# Nanobody mutations at a helix-and-loop surface of a RidA family protein

The nanobody covered a surface where helices adjoin loops on a RidA family protein from unclassified Chloroflexota. The helices presented small and aliphatic side chains among charged ones, while the loops were rich in glycine and alanine. All structures and binding effects described here were computed, and none was measured.

Target sequence: MITRQESRHVITGHESKLDGKPAYSSAVVAGGTIYLAGATSGRDAAGNVVGRGDIEAQTIAVFESLKSTLAATHATFADLTKITVLATKLEYRAKIGEVRSRYIPQPPPASTFMVVSSLADPEFLVEIEGIAVVSAKA

Starting nanobody: EVQLVESGGGLVQAGGSLRLFCAASGFTVKDHPMAWLRQAPGKRREWVALIFTMGHTFYADSVKDRFTISRDNAKNTVSLQMNSLKPEDTAIYFCARGFLIYDVLWGQGTQVTVSS

Predicted structure:
């Protein structure tokens, strides 16, 4: 008999919707591993991109969203093992790194940085996804 | 039970100042992004000010340098200091938990009226 590994899907309400249903999960928890969907700065209540034209503001909003999703999975930034940073311009790397150091403690996760031509909305300047691992035992 | 209760609204003359307060219960304000929104008659609700968990603040262009968002963690409150008020600042002001369009919990609002 083969059994499927149990997983938990986290829906925060930030996800885009298809037919009134979330199009993806903000996180999936499986076997002590947390898979985080890429976070962007999102939109405010008026529908405007949070931190429009402002890489520092958008990066802060991204980390604040990831913080909320990690908290819903009972984890913190200390549990991150990997992040992938997608930016729309190379010159954003320095500011993204500065903001990242305010949120992510030492020792840092493994990291990939890459430049992409666009994110889901051209006004999103940065998107960050991650993987966290939570050990129940010392 | 999670609740947000706004207060401090009223009538003020243009050029004047007003301070709004938001009392939170059922959660700790420092652990969440907190915001003020406003809705003028016949207009869509708009963001006014935002404070993130690490203390970073952001403001709508229309209120920048005139409004200041802050929080008092000991009292579990968020406030909005509004200076140099203009008639276009007339609106119902809402305190909110969260900053994204689909994850916002807010209270019933407090009326601010700025006379010319």
């Amino acid at each position: 008999m083969i059994t499927r590994q149990e997983s938990r899907h986290v829906i925060t309400g930030h996800e885009s919707k298809l037919d009134g249903k979330p199009a993806y999960s903000s996180a999936v928890v499986a076997g002590g591993t947390i898979y985080l969907a890429g976070a962007t700065s999102g939109r405010d209540a008026a529908g405007n991109v949070v931190g429009r034209g402002d890489i520092e503001a958008q990066t802060i909003a991204v980390f604040e969203s990831l913080k909320s999703t990690l908290a819903a999975t009972h984890a913190t930034f200390a549990d991150l093992t990997k992040i992938t940073v997608l930016a729309t311009k190379l010159e954003y790397r320095a500011k993204i790194g500065e903001v990242r150091s305010r949120y992510i403690p030492q020792p840092p996760p493994a990291s990939t940085f890459m430049v992409v031509s666009s994110l889901a909305d051209p006004e999103f300047l940065v998107e960050i996804e991650g993987i966290a691992v939570v050990s129940a035992k010392a | 039970e999670v609740q947000l209760v706004e207060s401090g609204g009223g009538l003020v003359q243009a050029g004047g100042s007003l301070r709004l307060f938001c009392a939170a219960s059922g959660f700790t304000v420092k652990d969440h992004p907190m915001a003020w929104l406003r809705q003028a008659p016949g207009k869509r609700r708009e963001w006014v000010a935002l404070i993130f968990t690490m203390g970073h603040t952001f403001y709508a262009d229309s209120v920048k340098d005139r409004f200041t968002i802050s929080r008092d963690n000991a009292k579990n409150t968020v406030s909005l200091q509004m200076n140099s008020l203009k008639p276009e600042d007339t609106a119902i002001y809402f305190c909110a938990r969260g900053f994204l369009i689909y994850d916002v919990l807010w209270g019933q609002g407090t009326q601010v009226t700025v006379s010319s």

Numbering is sequential along each chain and follows no antibody scheme. Residues belong to the nanobody unless attributed to the target. Each step was compared with the current lead, the best design up to that point, which was initially the starting nanobody.

## 1. F52Y+F99P

F52 in CDR2 lay against target I60, A61 and E64, and F99 in CDR3 against target V50 and A61. Predicted engagement of the target by the F52Y+F99P variant waned sharply, and the lead was kept. No reliable pose emerged. Proline removes an aromatic ring and constrains the backbone, while tyrosine adds a polar hydroxyl, and either could have disturbed packing around target A61.

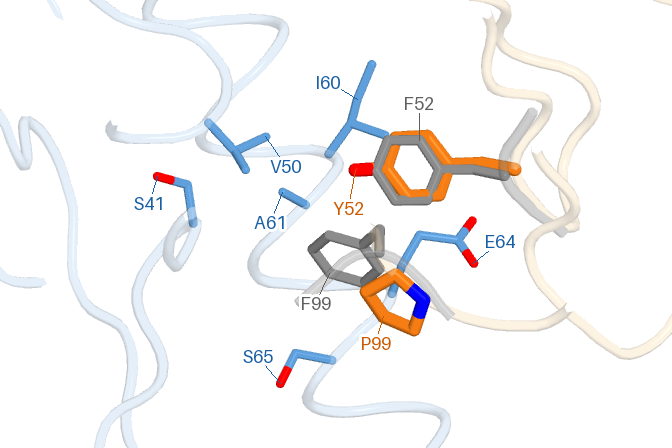
F52Y+F99P near target V50, I60, A61 and E64, with old side chains in gray, new ones in orange and target residues in blue. Throughout, dashed lines are the polar contacts of just the one model drawn; the discussion ignores those that don't recur across predictions.

## 2. T53S+F58K

In CDR2, T53 hydrogen-bonded to target E64 and K67, and F58 rested on target A57 and I60. The model indicated that T53S+F58K strongly disfavors complex formation, so neither mutation was retained. The binding geometry was uncertain. Serine keeps the hydroxyl but lacks threonine's methyl group, and lysine brings charge to a nonpolar contact; their effects could not be separated.

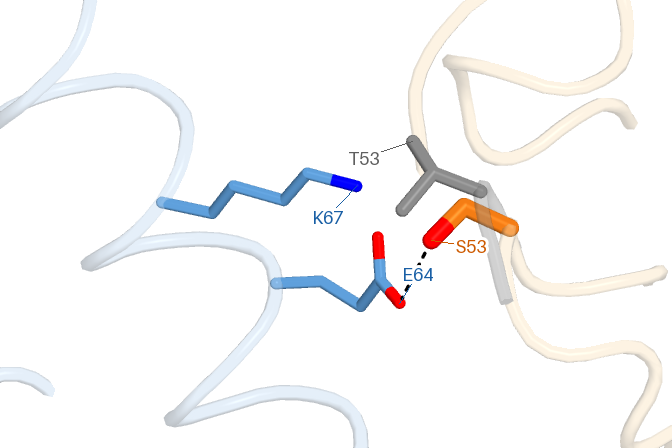
T53S with target E64 and K67.

## 3. T53I+Y102I

This step replaced T53, the partner of target E64 and K67, and Y102 in CDR3, which covered target G13. The predicted effect of T53I+Y102I was much weaker binding, and the lead stood. The variant could not be placed with confidence. Isoleucine is branched like threonine but cannot form side-chain hydrogen bonds, a plausible liability beside two charged residues.

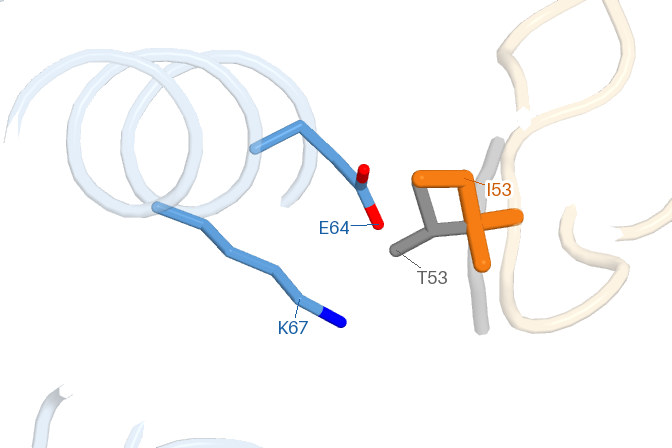
T53I beside target E64 and K67.

## 4. P33A+Y102D

P33 in CDR1 only grazed target E64, whereas Y102 contacted target G13. Computed engagement by the P33A+Y102D variant persisted essentially unchanged, and it was not adopted. A33 had no consistent partner. D102 stayed on target G13 and formed a salt bridge with target K17, while F99 gained contact with target E64. The ring at 102 appeared dispensable, although the new charge pair brought no net benefit in this combination.

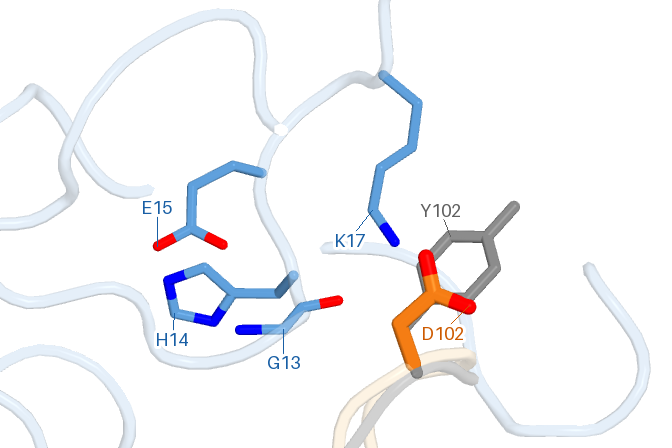
Y102D with target G13, H14, E15 and K17.

## 5. T53D+L100A

T53 bridged target E64 and K67, and L100 in CDR3 leaned on target H14 and G42. T53D+L100A was predicted to disfavor complex formation heavily and was discarded. No dependable complex was obtained. Aspartate might pair with target K67, but it could also repel target E64, and alanine would leave much of the leucine's space empty.

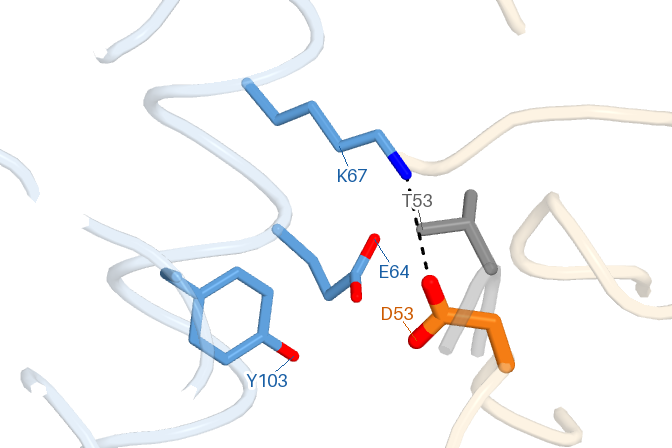
T53D near target E64, K67 and Y103.

## 6. P33K+H56P

P33 sat at the fringe of target E64, while H56 in CDR2 touched target I60 and hydrogen-bonded to target R102. The expected effect of P33K+H56P was far weaker binding, leaving the lead in place. The pose was again unresolved. Proline may have distorted CDR2 as well as removing the hydrogen bond, or the long lysine may have crowded the interface.

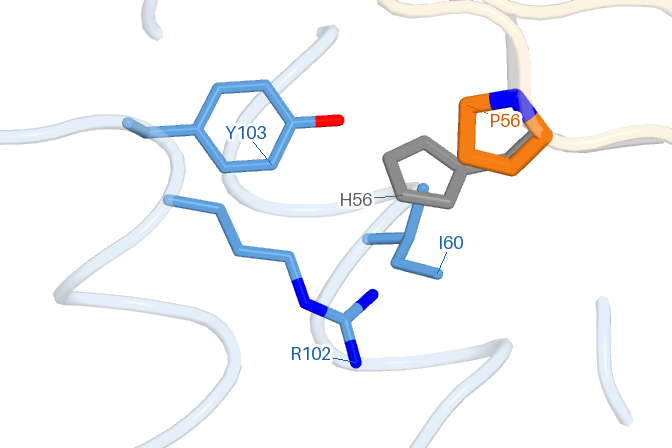
H56P near target I60, R102 and Y103, with the variant superimposed on the earlier design's pose.

## 7. M54I+H56Y+I101E

In CDR2, M54 contacted target Y103 and made a backbone hydrogen bond to target E64, and H56 met target I60 and R102. In CDR3, I101 touched target A45 and paired backbone to backbone with target R43. Predicted engagement by the M54I+H56Y+I101E variant intensified, and it became the current lead.

I54 nestled against target I60, R102 and Y103, without the earlier backbone bond. Y56 gave up target R102, spread over target E56, A57 and I60, and hydrogen-bonded to target D54. E101 preserved both contacts of I101, and F99 reached target E64. Broader coverage of the helices may explain the gain, although no mutation was tested alone.

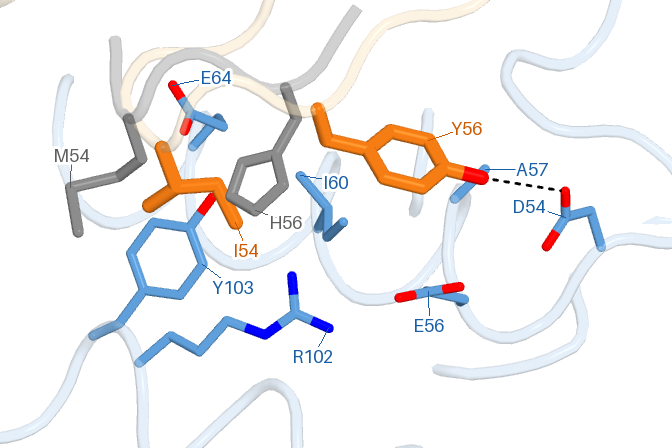
M54I+H56Y among target D54, E56, A57, I60, R102 and Y103.

## 8. F52L+E101D

F52 covered target I60, A61 and E64, and E101 held target R43 and A45. In the model, F52L+E101D strongly disfavored complex formation, and both were dropped. No convincing arrangement was found. Although both mutations are conservative, leucine lacks the flat face of phenylalanine, and aspartate draws the charge closer to a backbone engaged with the target.

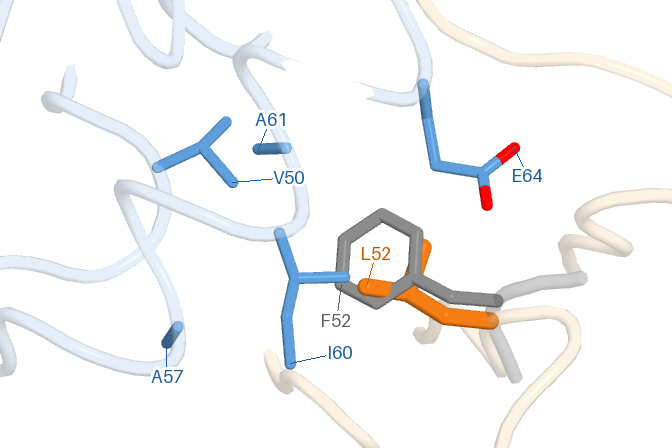
F52L near target A57, I60, A61 and E64.

## 9. F52I+L100T

F52 was replaced again, this time together with L100, which lay on target H14 and G42. The computed effect of F52I+L100T was a large loss of binding, so the lead was unchanged. The nanobody had no well-defined position on the target. Both replacements are smaller and branch next to the backbone, and may have fallen short of the surfaces their predecessors covered.

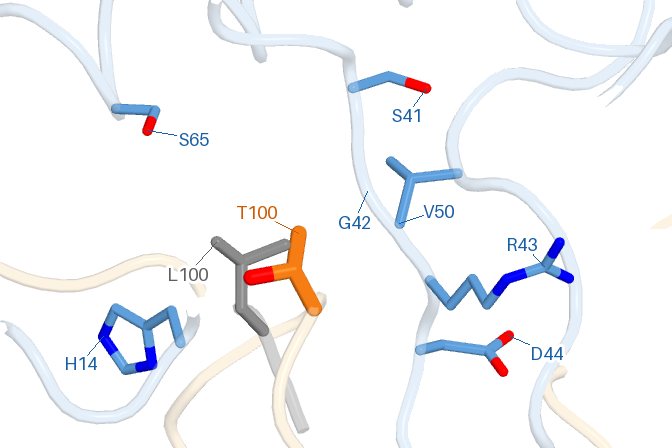
L100T with target H14, S41, G42, R43 and D44.

## 10. F58H+Y102N

In the current lead, F58 touched target G51 and A57, and Y102 touched target G13. Modelled engagement by the F58H+Y102N variant increased, making it the new lead. H58 and N102 kept the same partners, so the contacts did not explain the improvement. Neither site seemed to require a large aromatic ring.

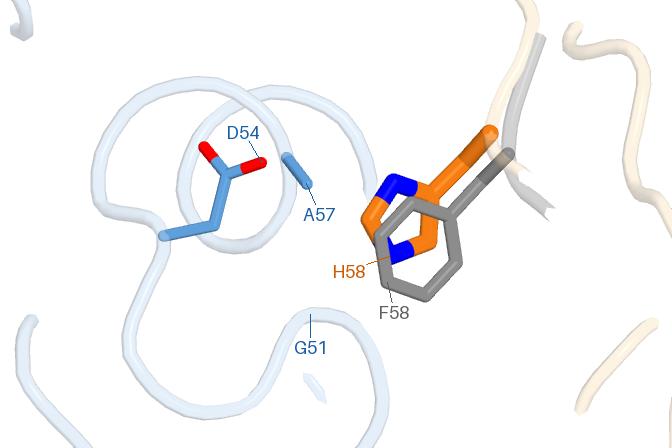
F58H beside target G51, D54 and A57.

## 11. F99Y+E101Y

F99 spanned target V50, A61 and E64, while E101 bonded to the backbone of target R43 and contacted target A45. F99Y+E101Y was computed to disfavor complex formation and was not carried forward. Y99 retained only target V50. Y101 merely brushed target R43, losing the backbone bond and target A45. The added hydroxyl at 99 may have fitted poorly against the helix, and the ring at 101 may have displaced the loop.

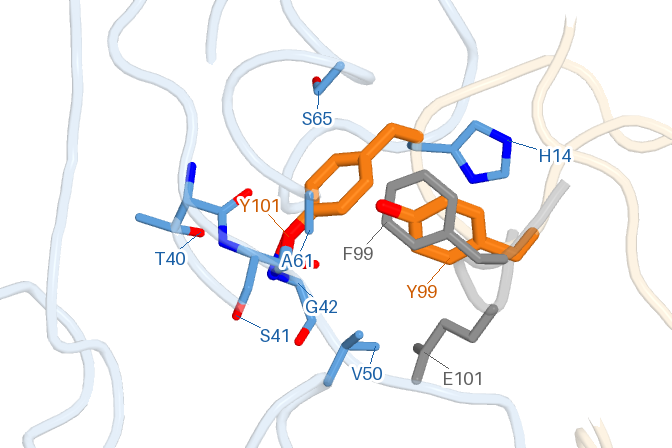
F99Y+E101Y near target S41, G42, V50 and A61.

## 12. T53I+F99Y+L100T

T53 bonded to target E64 and K67, F99 lay across target V50, A61 and E64, and L100 met target H14 and G42. The predicted effect of T53I+F99Y+L100T was much weaker binding, and the lead was retained.

I53 kept its packing and backbone bond with target E64 but lost the side-chain hydrogen bonds. Y99 again held only target V50, and T100 skimmed the target loops. Framework W47 also lost a hydrogen bond to target D44. New hydrogen bonds from I54, Y56 and N102, to target E64, D54 and E15 respectively, apparently could not offset these losses.

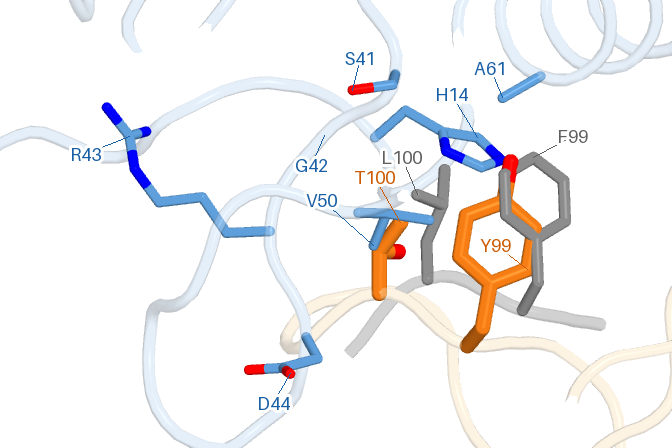
F99Y+L100T near target H14, G42, V50 and A61.

## 13. F52Y+Y56H

F52 rested on target I60, A61 and E64, and Y56 on target E56, A57 and I60. Predicted engagement by the F52Y+Y56H variant waned, and it was set aside. Y52 kept the partners of F52, but H56 reached only target I60, and H58 lost target G51. Reduced coverage by the smaller ring at 56 was a plausible cause, though a cost from the hydroxyl at 52 could not be excluded.

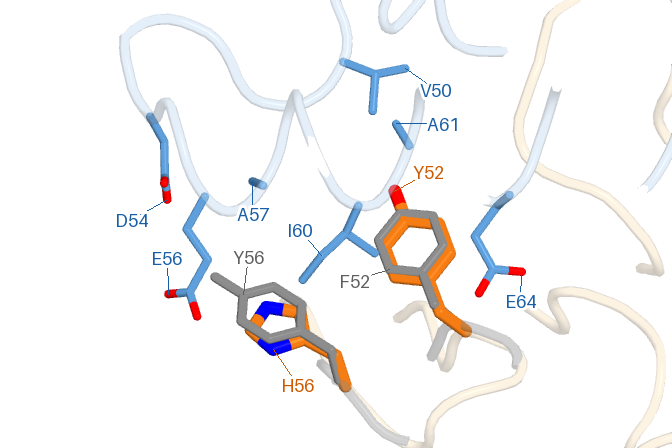
F52Y+Y56H along target E56, A57, I60, A61 and E64.

## 14. H32Y+H58L

H32 in CDR1 made no lasting contact with the target, while H58 touched target G51 and A57. The model indicated that H32Y+H58L favors complex formation, and this variant became the current lead. Y32 also had no stable partner, and L58 contacted only target A57. No added contact accounted for the gain. Leucine may suit the alanine's nonpolar surface, or Y32 may have acted indirectly through loop shape.

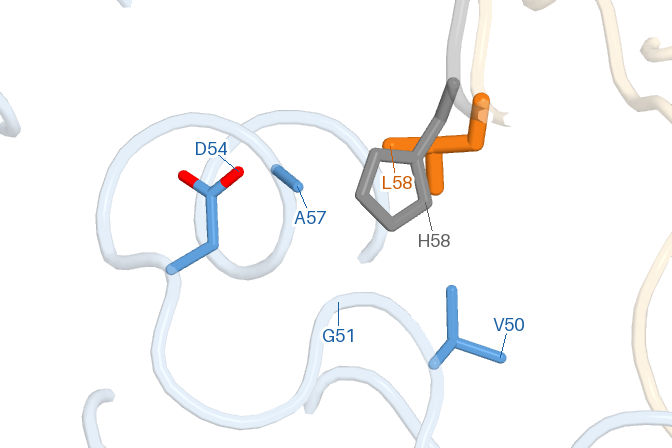
H58L with target V50, G51, D54 and A57.

## 15. Y56D+F99W

Y56 covered target E56, A57 and I60, and F99 covered target V50, A61 and E64. With Y56D+F99W, binding was predicted to be neither stronger nor weaker, so the lead stayed.

D56 kept target I60 and formed a salt bridge with target R102, but sat near the like charge of target E56. W99 held target V50 and A61 and hydrogen-bonded to the backbone of target S41. Framework R44, R45 and E46 gained contacts with target A45, A46 and N48, respectively. These additions may have been cancelled by repulsion and lost packing.

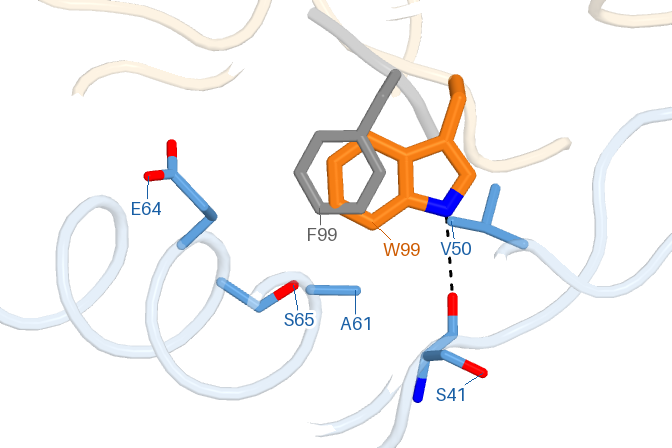
F99W near target S41, V50, A61 and E64.

## 16. P33E+L58I

P33 lay just within reach of target E64, and L58 sat on target A57. Computed engagement by the P33E+L58I variant fell steeply, and neither mutation was kept. E33 pressed against the similarly charged target E64, while I58 made only glancing contacts. F99 lost target A61 and E64, and L100 lost target G42. Charge repulsion may have pushed CDR3 away, with the altered branching at 58 possibly adding to the loss.

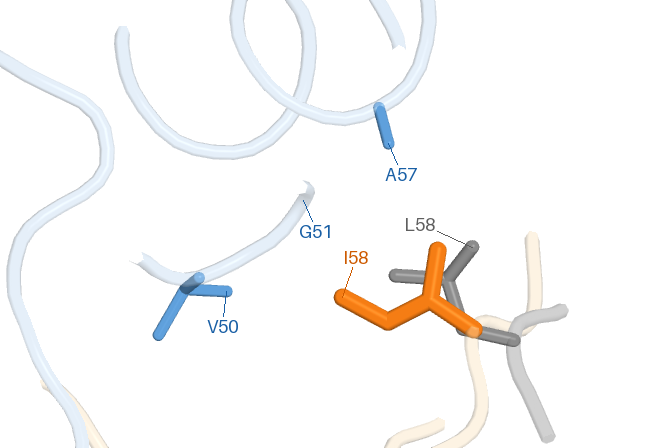
L58I beside target V50, G51 and A57.

## The resulting design and the target's preferences

The best design was the lead from step 14, carrying H32Y+M54I+H56Y+F58L+I101E+Y102N. It had a confidently modelled interface and was predicted to bind far better than the starting nanobody.

Final nanobody: EVQLVESGGGLVQAGGSLRLFCAASGFTVKDYPMAWLRQAPGKRREWVALIFTIGYTLYADSVKDRFTISRDNAKNTVSLQMNSLKPEDTAIYFCARGFLENDVLWGQGTQVTVSS

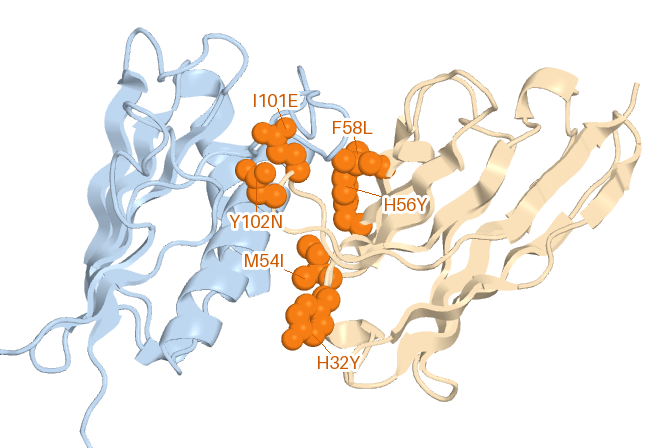
The whole final complex, with the target in pale blue, the nanobody in pale orange and side chains that differ from the start as orange spheres.

Because mutations were always combined, the preferences at single positions were inferred. On the target helices, the predictions favored phenylalanine at 52 and 99 around target A61, with threonine at 53 bonding to target E64 and K67. Tryptophan at 99 was tolerated in one combination. Isoleucine at 54, tyrosine at 56 and leucine at 58 extended the largely nonpolar coverage across target Y103, I60 and A57.

On the target loops, the predictions favored leucine at 100 against target H14 and G42, and a residue at 101, such as glutamate, that preserved backbone pairing with target R43. A small polar side chain sufficed at 102 over target G13. W47 on target D44 and D103 on target H14 completed the interface.

The predictions argued against replacing F52 or T53, shrinking L100, placing tyrosine at 99 or 101, introducing proline at 56 or 99, and putting charge at 33, particularly an acid facing target E64. They favored preserving close packing and the existing hydrogen bonds over adding salt bridges, which brought no net gain where they appeared.